# A minibinder against a trafficking protein particle complex subunit

The target is an arthropod subunit of the trafficking protein particle complex, which helps direct vesicle traffic. Its site is mostly helical, with nonpolar side chains flanked by polar and charged ones.

Target sequence, possibly a single domain: MSRQASRLDAKKVNSEFLTLTYGALVTQMLRDFENAEDVNKQLERIGYNMGMRLIEDFLARTSAPRCLEMRETADRIQQAFRIYLNIQPTISNWSPASDEFSLVFDSNPLTEFVELPPDLTNLRYSAILSGCIRGALEMVQLEVQCWFVQDQLKGDNVTELRVKFVRRLEEVIPAGED

Starting binder, 69 residues in three helices: DPFERVLRRLDLSDEEREGFAFVFRILFRGFVEPVGPRRSPDEVRRLIDEIFERAERALDRIQRRRRRR

Predicted structure:
């Protein structure tokens, strides 16, 4: 339908503007900080704080039940990328214990639109994504590790983000005197 | 809302506008934490405006390239 196609175009423009804004933020941080590793740490921290807030919005939008296993969790993460960034990474490379998997991005719109200095050997441009996943999952009592194993900005054919289950966290009840 | 100028440029429904504004607010809130202590409130505001201007110019370039072919 024409109206549905128009809204998909608007979603694409919205996600592209968000991606371009992110690129401008990273460029500014490279100017403000002494080295790429400091920027990497800040991007991860920014992502972590965003993820804690994004999970509330995600659960409200999807009415999703709490995920109990990593395969279901991986599907929810893929859904979140579609909702917030209008992309769909491939879920692959499952460990034998089903506690570790990859998100593989064949097309990375961040790399097409980003205006970065040419010397970026140590920058993890997409570190905000690993932070977001970690922060969001922590709010639903899942501790994970996230790290990049391939990066298209570094010349790899794809961008590959690895996610590994660490432990289930206990629900935290604020400490109080009773 | 500090993002209202940008939101007017996008053809968004009211629901999309609220969701988009939410994501931008949490992104910029996270950004201001590491850069804010080095700057006055006025400098932070100008920096945020410059970030949006850079993103808008980049979007305009992309849209022009698409219209050529």
């Amino acid at each position: 339908m024409s109206r549905q196609a128009s809204r998909l175009d608007a979603k694409k423009v919205n996600s592209e503007f968000l991606t371009l804004t992110y690129g401008a933020l990273v460029t500014q941080m490279l100017r403000d900080f002494e080295n790429a590793e400091d920027v990497n740490k800040q991007l991860e921290r920014i992502g972590y704080n965003m993820g804690m807030r994004l999970i509330e919005d995600f659960l409200a939008r999807t009415s999703a039940p709490r995920c109990l296993e990593m395969r279901e969790t991986a599907d929810r993460i893929q859904q979140a990328f579609r909702i917030y960034l209008n992309i769909q990474p491939t879920i692959s490379n499952w460990s034998p214990a089903s506690d570790e998997f990859s998100l593989v991005f064949d097309s990375n719109p961040l790399t097409e639109f980003v205006e970065l200095p040419p010397d970026l050997t140590n920058l993890r441009y997409s570190a905000i994504l690993s932070g977001c996943i970690r922060g969001a999952l922590e709010m639903v009592q899942l501790e994970v590790q996230c790290w990049f194993v391939q990066d298209q900005l570094k010349g790899d054919n794809v961008t590959e983000l690895r996610v590994k289950f660490v432990r289930r966290l206990e629900e935290v009840i604020p400490a109080g005197e009773d | 809302d500090p993002f209202e100028r940008v939101l007017r440029r996008l053809d968004l429904s009211d629901e999309e506008r609220e969701g988009f504004a939410f994501v931008f607010r949490i992104l910029f809130r996270g950004f201001v934490e590491p850069v804010g202590p080095r700057r006055s409130p006025d400098e932070v505001r100008r920096l945020i405006d410059e970030i949006f201007e850079r993103a808008e110019r980049a979007l305009d370039r992309i849209q022009r390239r698409r219209r050529r072919r």

All structures and binding outcomes here come from prediction, not from laboratory measurement. Each mutant is compared with the parent sequence, the best design so far. Mutations are always in the binder, and their contact partners are in the target.

## The rim and central helices

Ser13 to Trp and Arg61 to Asp change residues that graze target Arg7 and Glu115, respectively. Binding is expected to decrease relative to the parent sequence. Trp13 rests against target Arg7, but Asp61 finds no lasting partner, and binder Glu33 loses its salt bridge to target Arg45, perhaps outweighing the gain.

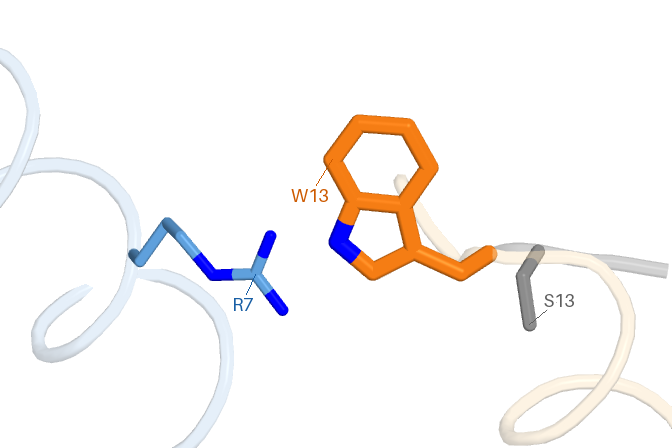
Ser13 to Trp beside target Arg7, with the old side chain gray, the new orange and target residues blue. Here and below, any dashes link polar atoms that lie close in one sampled model; the text follows the consensus of the predictions, so the two can differ.

Phe24 to Asn, Leu27 to Tyr, Leu59 to Phe and Ile62 to Gln alter residues covering a surface that includes target Phe17, Leu20 and Leu25. Predicted affinity drops sharply. No reliable bound arrangement emerges, plausibly because polar groups shed water without finding hydrogen-bond partners.

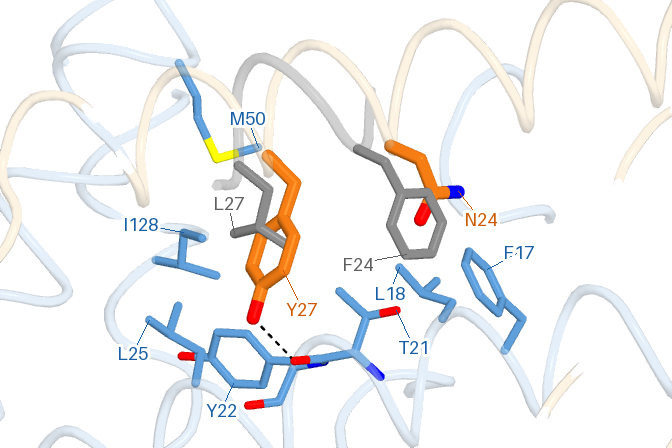
Leu27 to Tyr and Phe24 to Asn near target Phe17, Thr21 and Leu25.

Leu27 to Val and Ile51 to Lys replace two residues touching target Leu25. Together, they appear to disfavor predicted binding strongly. The binder's placement becomes uncertain; valine has less reach, and lysine may bury an unpaired charge.

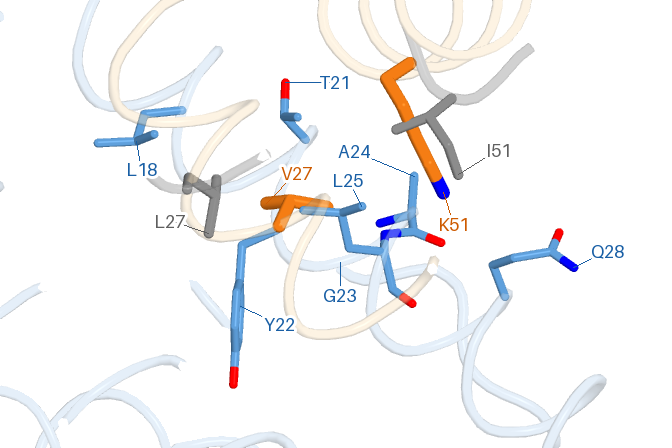
Leu27 to Val and Ile51 to Lys, overlaid on the parent pose, near target Ala24 and Leu25.

Leu27 to Met changes a contact with target Leu25 and Met50, and Phe31 to Tyr one with target Leu25, Gln28 and Met29. Versus the parent sequence, this mutant is predicted to bind better, and both mutations carry forward. Met27 retains target Leu25, while Tyr31 keeps the ring's contacts and hydrogen-bonds to target Asp32. That bond may help, as may a new salt bridge between binder Glu15 and target Arg61.

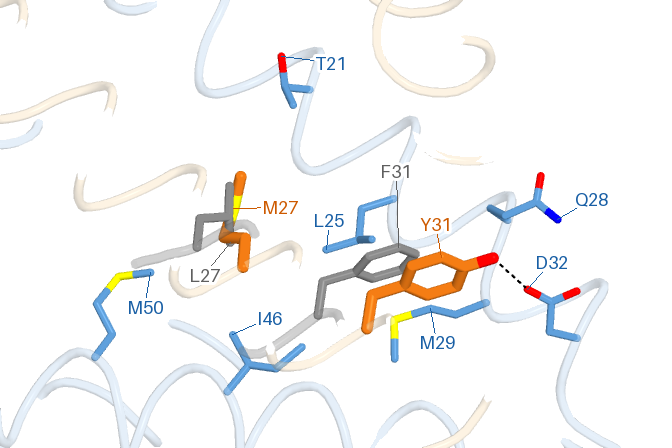
Phe31 to Tyr and Leu27 to Met near target Leu25, Met29 and Asp32.

Phe24 to Gln, Met27 to Tyr, Ala58 to Lys and Ile62 to Leu alter packing around target Leu18, Leu20 and Leu25. Computed affinity stands far below the parent's. The complex is poorly defined, and glutamine and lysine probably suit these leucines badly.

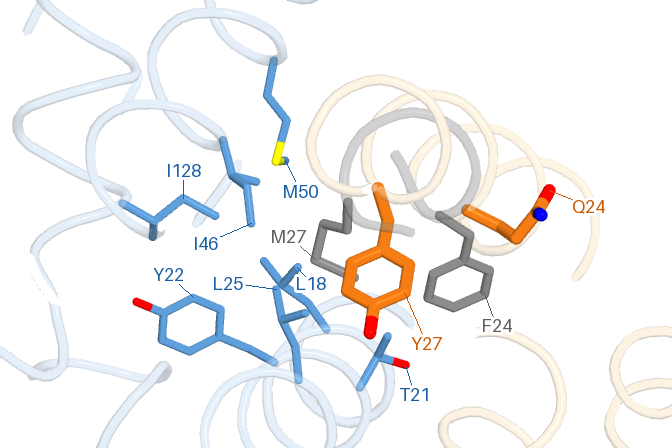
Met27 to Tyr and Phe24 to Gln near target Leu18, Thr21 and Leu25.

Consider Gly30 to Pro with Phe52 to Tyr. The glycine backbone hydrogen-bonds to target Arg45, and the ring meets target Phe17 and Thr21. The prediction is greatly reduced binding. No dependable structure shows why, but proline lacks an amide hydrogen and may distort the second helix.

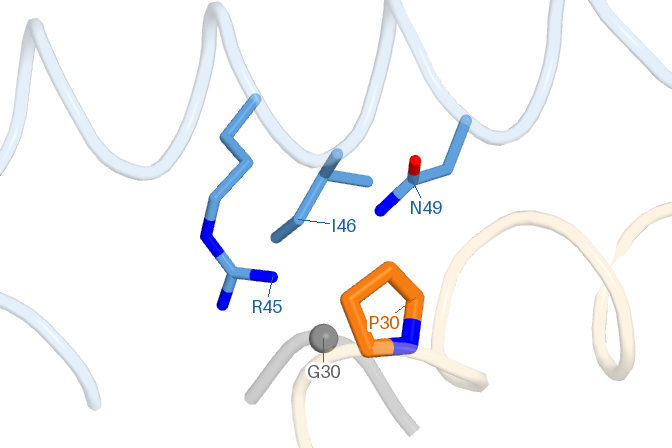
Gly30 to Pro near target Arg45, Ile46 and Asn49.

## The first loop and neighboring helical surfaces

Asp11 to Asn, Leu12 to Asn and Glu16 to Thr change residues around target Asn14, while Ile62 to Leu changes a contact with target Leu20 and Phe113. Binding is expected to decrease greatly. Asn12 hydrogen-bonds to target Asn14, but Asn11 disengages and salt bridges to target Arg45 and Arg61 vanish. One new bond apparently cannot repay these losses.

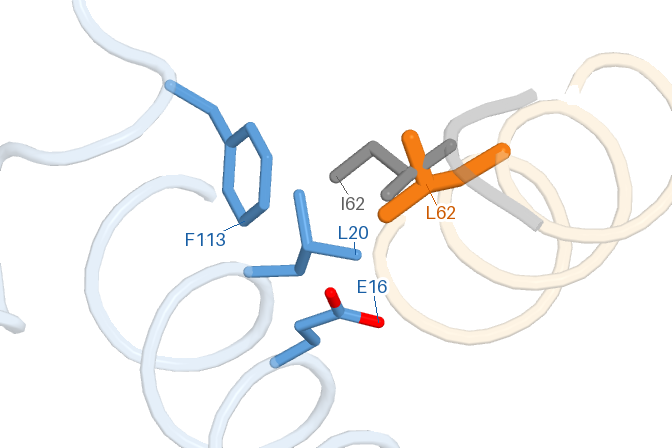
Ile62 to Leu near target Glu16, Leu20 and Phe113.

Met27 to Ser alters a contact with target Leu25, and Leu59 to Asn one with target Val13, Phe17 and Leu20. Predicted affinity falls steeply. The binder has no clear placement, likely because small polar residues cover both greasy patches poorly.

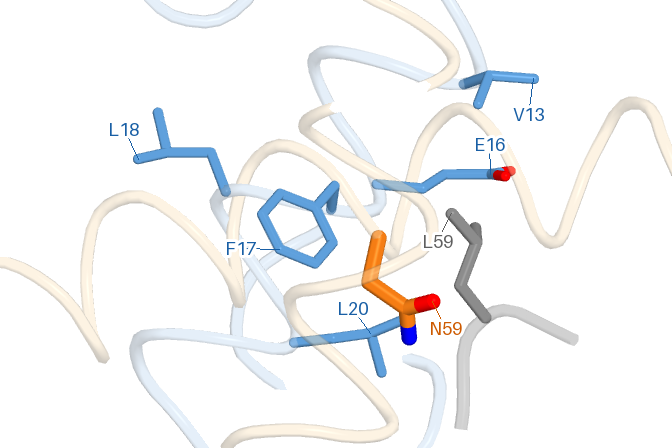
Leu59 to Asn, overlaid on the parent pose, near target Val13, Phe17 and Leu20.

Leu10 to Ala, Gly19 to Phe, Arg38 to Lys and Ala58 to Ile come together. Leu10 touches target Asn14 and Phe17, Gly19 lacks a stable partner, Arg38 grazes target Asp32, and Ala58 meets target Leu20. As a set, they appear to favor predicted binding, and all four join the parent sequence. Phe19 reaches target Tyr84 and Ile58 keeps target Leu20, while Ala10 and Lys38 make little or no contact. Added nonpolar burial may explain the gain, though no mutation is tested alone.

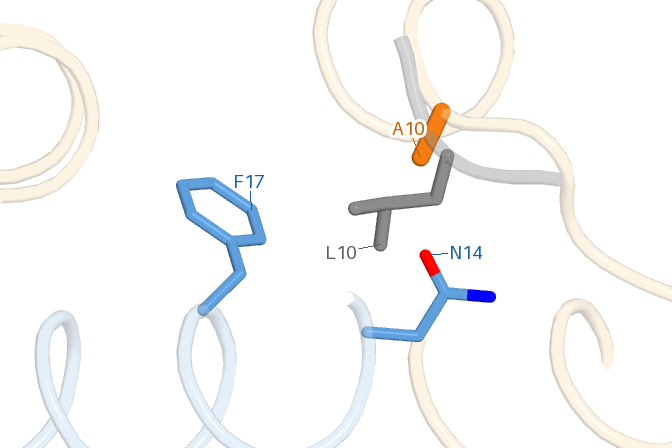
Leu10 to Ala near target Asn14 and Phe17.

Val6 to Arg and Phe19 to Tyr change contacts with target Phe17 and Tyr84. They accompany Arg29 to Lys, near target Arg53, and Leu47 to Ile, which brushes target Gln28 and Asp32. This mutant is modelled to bind worse than the parent sequence. Tyr19 gains packing and a hydrogen bond to the target Tyr84 backbone, but Arg6 leaves target Phe17, and hydrogen bonds to target Asn14 and Gln42 disappear. Those losses may mask a local benefit.

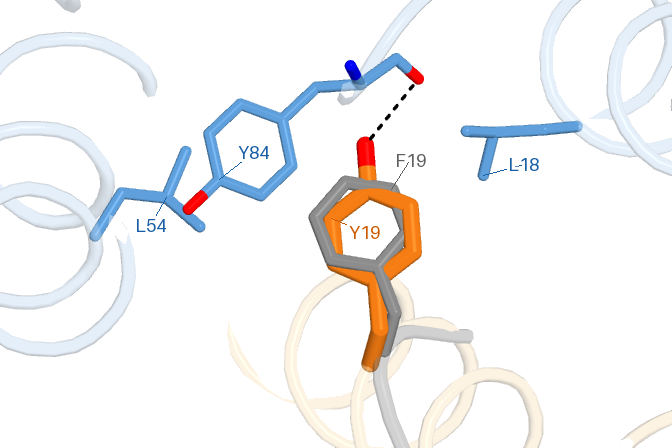
Phe19 to Tyr near target Leu18, Leu54 and Tyr84.

## Along the helical hairpin

Phe19 to Leu, Phe24 to Leu, Pro34 to Val and Glu56 to Ala replace residues whose partners include target Tyr84, Leu18, Phe33 and Phe17, respectively. Computed affinity stands far below the parent's. The leucines and valine keep their partners, but Ala56 scarcely reaches target Phe17, and hydrogen bonds to target Asn14 are lost. Leucine may also fill space less fully than a ring.

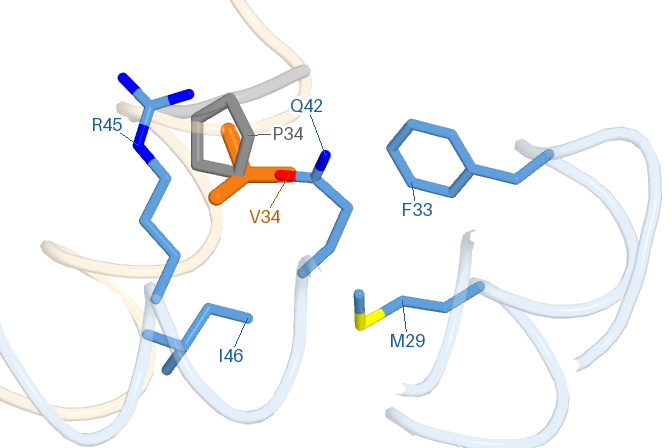
Pro34 to Val near target Phe33, Gln42 and Ile46, with the parent overlaid on the new pose.

Take Arg9 to Val with Ile62 to His, where the arginine skims target Phe17 and the isoleucine leans on target Phe113. The prediction is much weaker binding. The bound geometry is too uncertain for contacts to explain it.

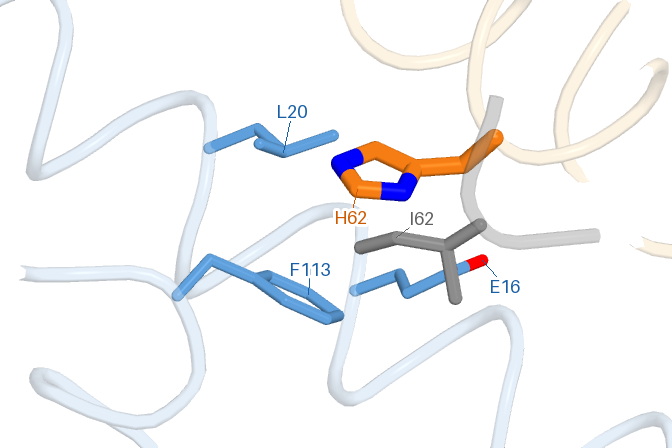
Ile62 to His near target Glu16, Leu20 and Phe113.

Asp11 to Thr and Glu33 to Gln change polar links to target Asn14 and Arg45, while Met27 to Tyr and Ile51 to Trp change packing around target Leu25. Binding is expected to decrease substantially. No convincing complex forms; two large rings may crowd the center, and glutamine cannot keep the salt bridge.

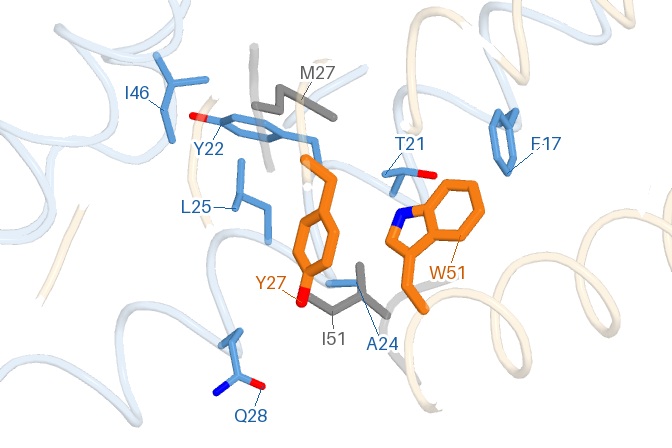
Met27 to Tyr and Ile51 to Trp near target Tyr22, Ala24 and Leu25.

Gly30 to Ala and Pro34 to Val affect a backbone hydrogen bond to target Gln42 and packing against target Phe33 and Gln42. Predicted affinity goes far down. Both new residues touch target Ile46, the binder shifts, and its salt bridge to target Arg61 breaks. The added bulk may prevent the original seating.

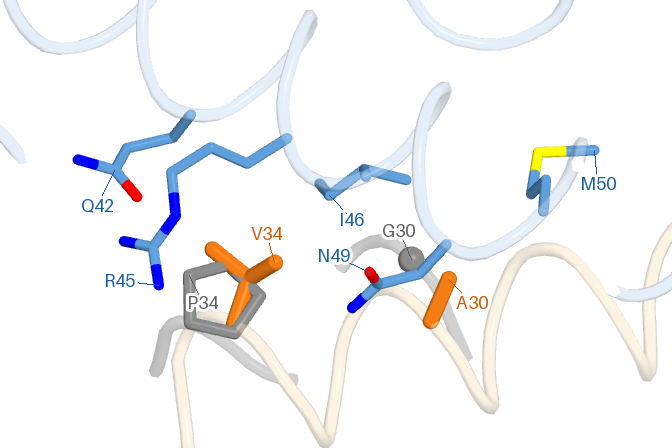
Pro34 to Val and Gly30 to Ala near target Gln42, Ile46 and Asn49, with the parent overlaid on the new pose.

Ile58 to Ala and Leu59 to Trp replace neighbors on target Leu20, the leucine also touching target Val13 and Phe17. The pair appears to disfavor predicted binding strongly. Local partners persist, but distant contacts with target Gln42 are lost, suggesting that the redistributed bulk fits less well.

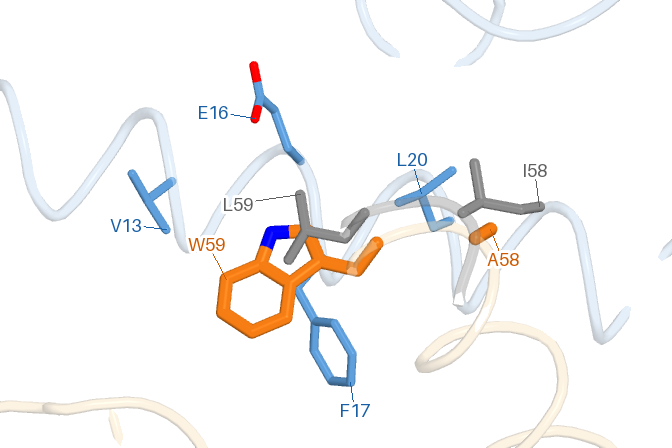
Leu59 to Trp and Ile58 to Ala near target Val13, Phe17 and Leu20.

Phe22 to Glu, Tyr31 to Lys, Pro34 to Asn and Ile62 to Trp alter contacts including target Met50, Leu25, Phe33 and Phe113, respectively. Versus the parent sequence, this mutant is predicted to bind far worse. Its position is unresolved, plausibly because charges replace two rings on nonpolar surfaces.

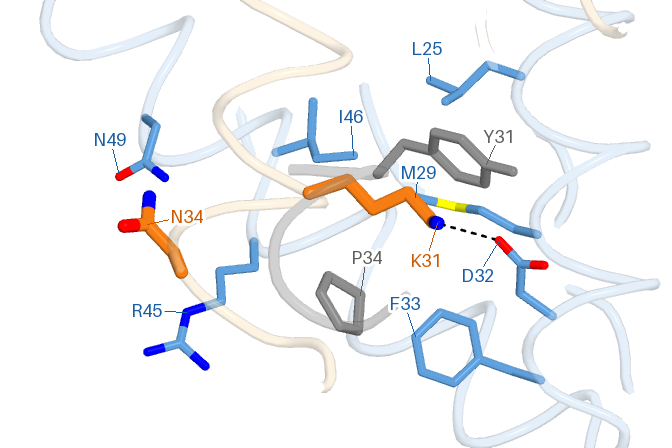
Tyr31 to Lys and Pro34 to Asn near target Leu25, Asp32 and Phe33.

## The whole interface

The best design carries Leu10 to Ala, Gly19 to Phe, Leu27 to Met, Phe31 to Tyr, Arg38 to Lys and Ala58 to Ile. It is predicted to bind far better than the start, with a confidently modelled interface.

Final sequence: DPFERVLRRADLSDEEREFFAFVFRIMFRGYVEPVGPKRSPDEVRRLIDEIFERAERILDRIQRRRRRR

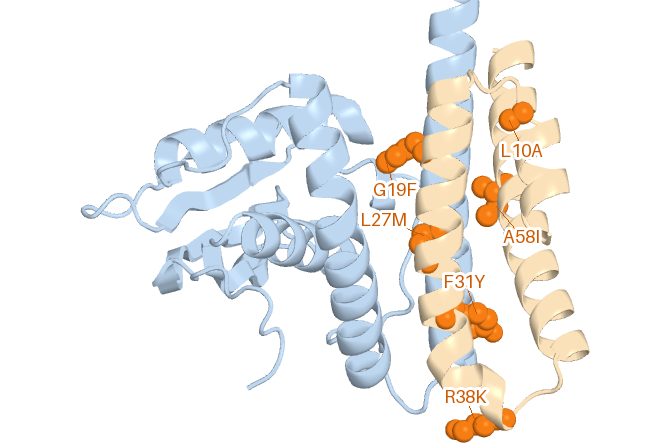
The final complex, with the target pale blue, the binder pale orange and changed side chains as orange spheres.

The predictions favor a continuous nonpolar face over target Phe17, Leu18, Leu20 and Leu25, supplied by binder Phe24, Met27, Ile51, Ile58 and Leu59, with Ile62 on target Phe113. They favor rings at binder positions 19 and 22, facing target Tyr84 and Met50, and tyrosine at 31, reaching target Asp32. Around this face, they favor keeping compact binder Gly30 and Pro34, hydrogen bonds to target Asn14, and acidic partners for target Arg45 and Arg61.

Because mutations come in groups, each preference is an inference. Overall, the predictions argue against charged or small polar residues in the central face, bulky rings at binder positions 27, 51 and 59, and trading established polar links for one new contact.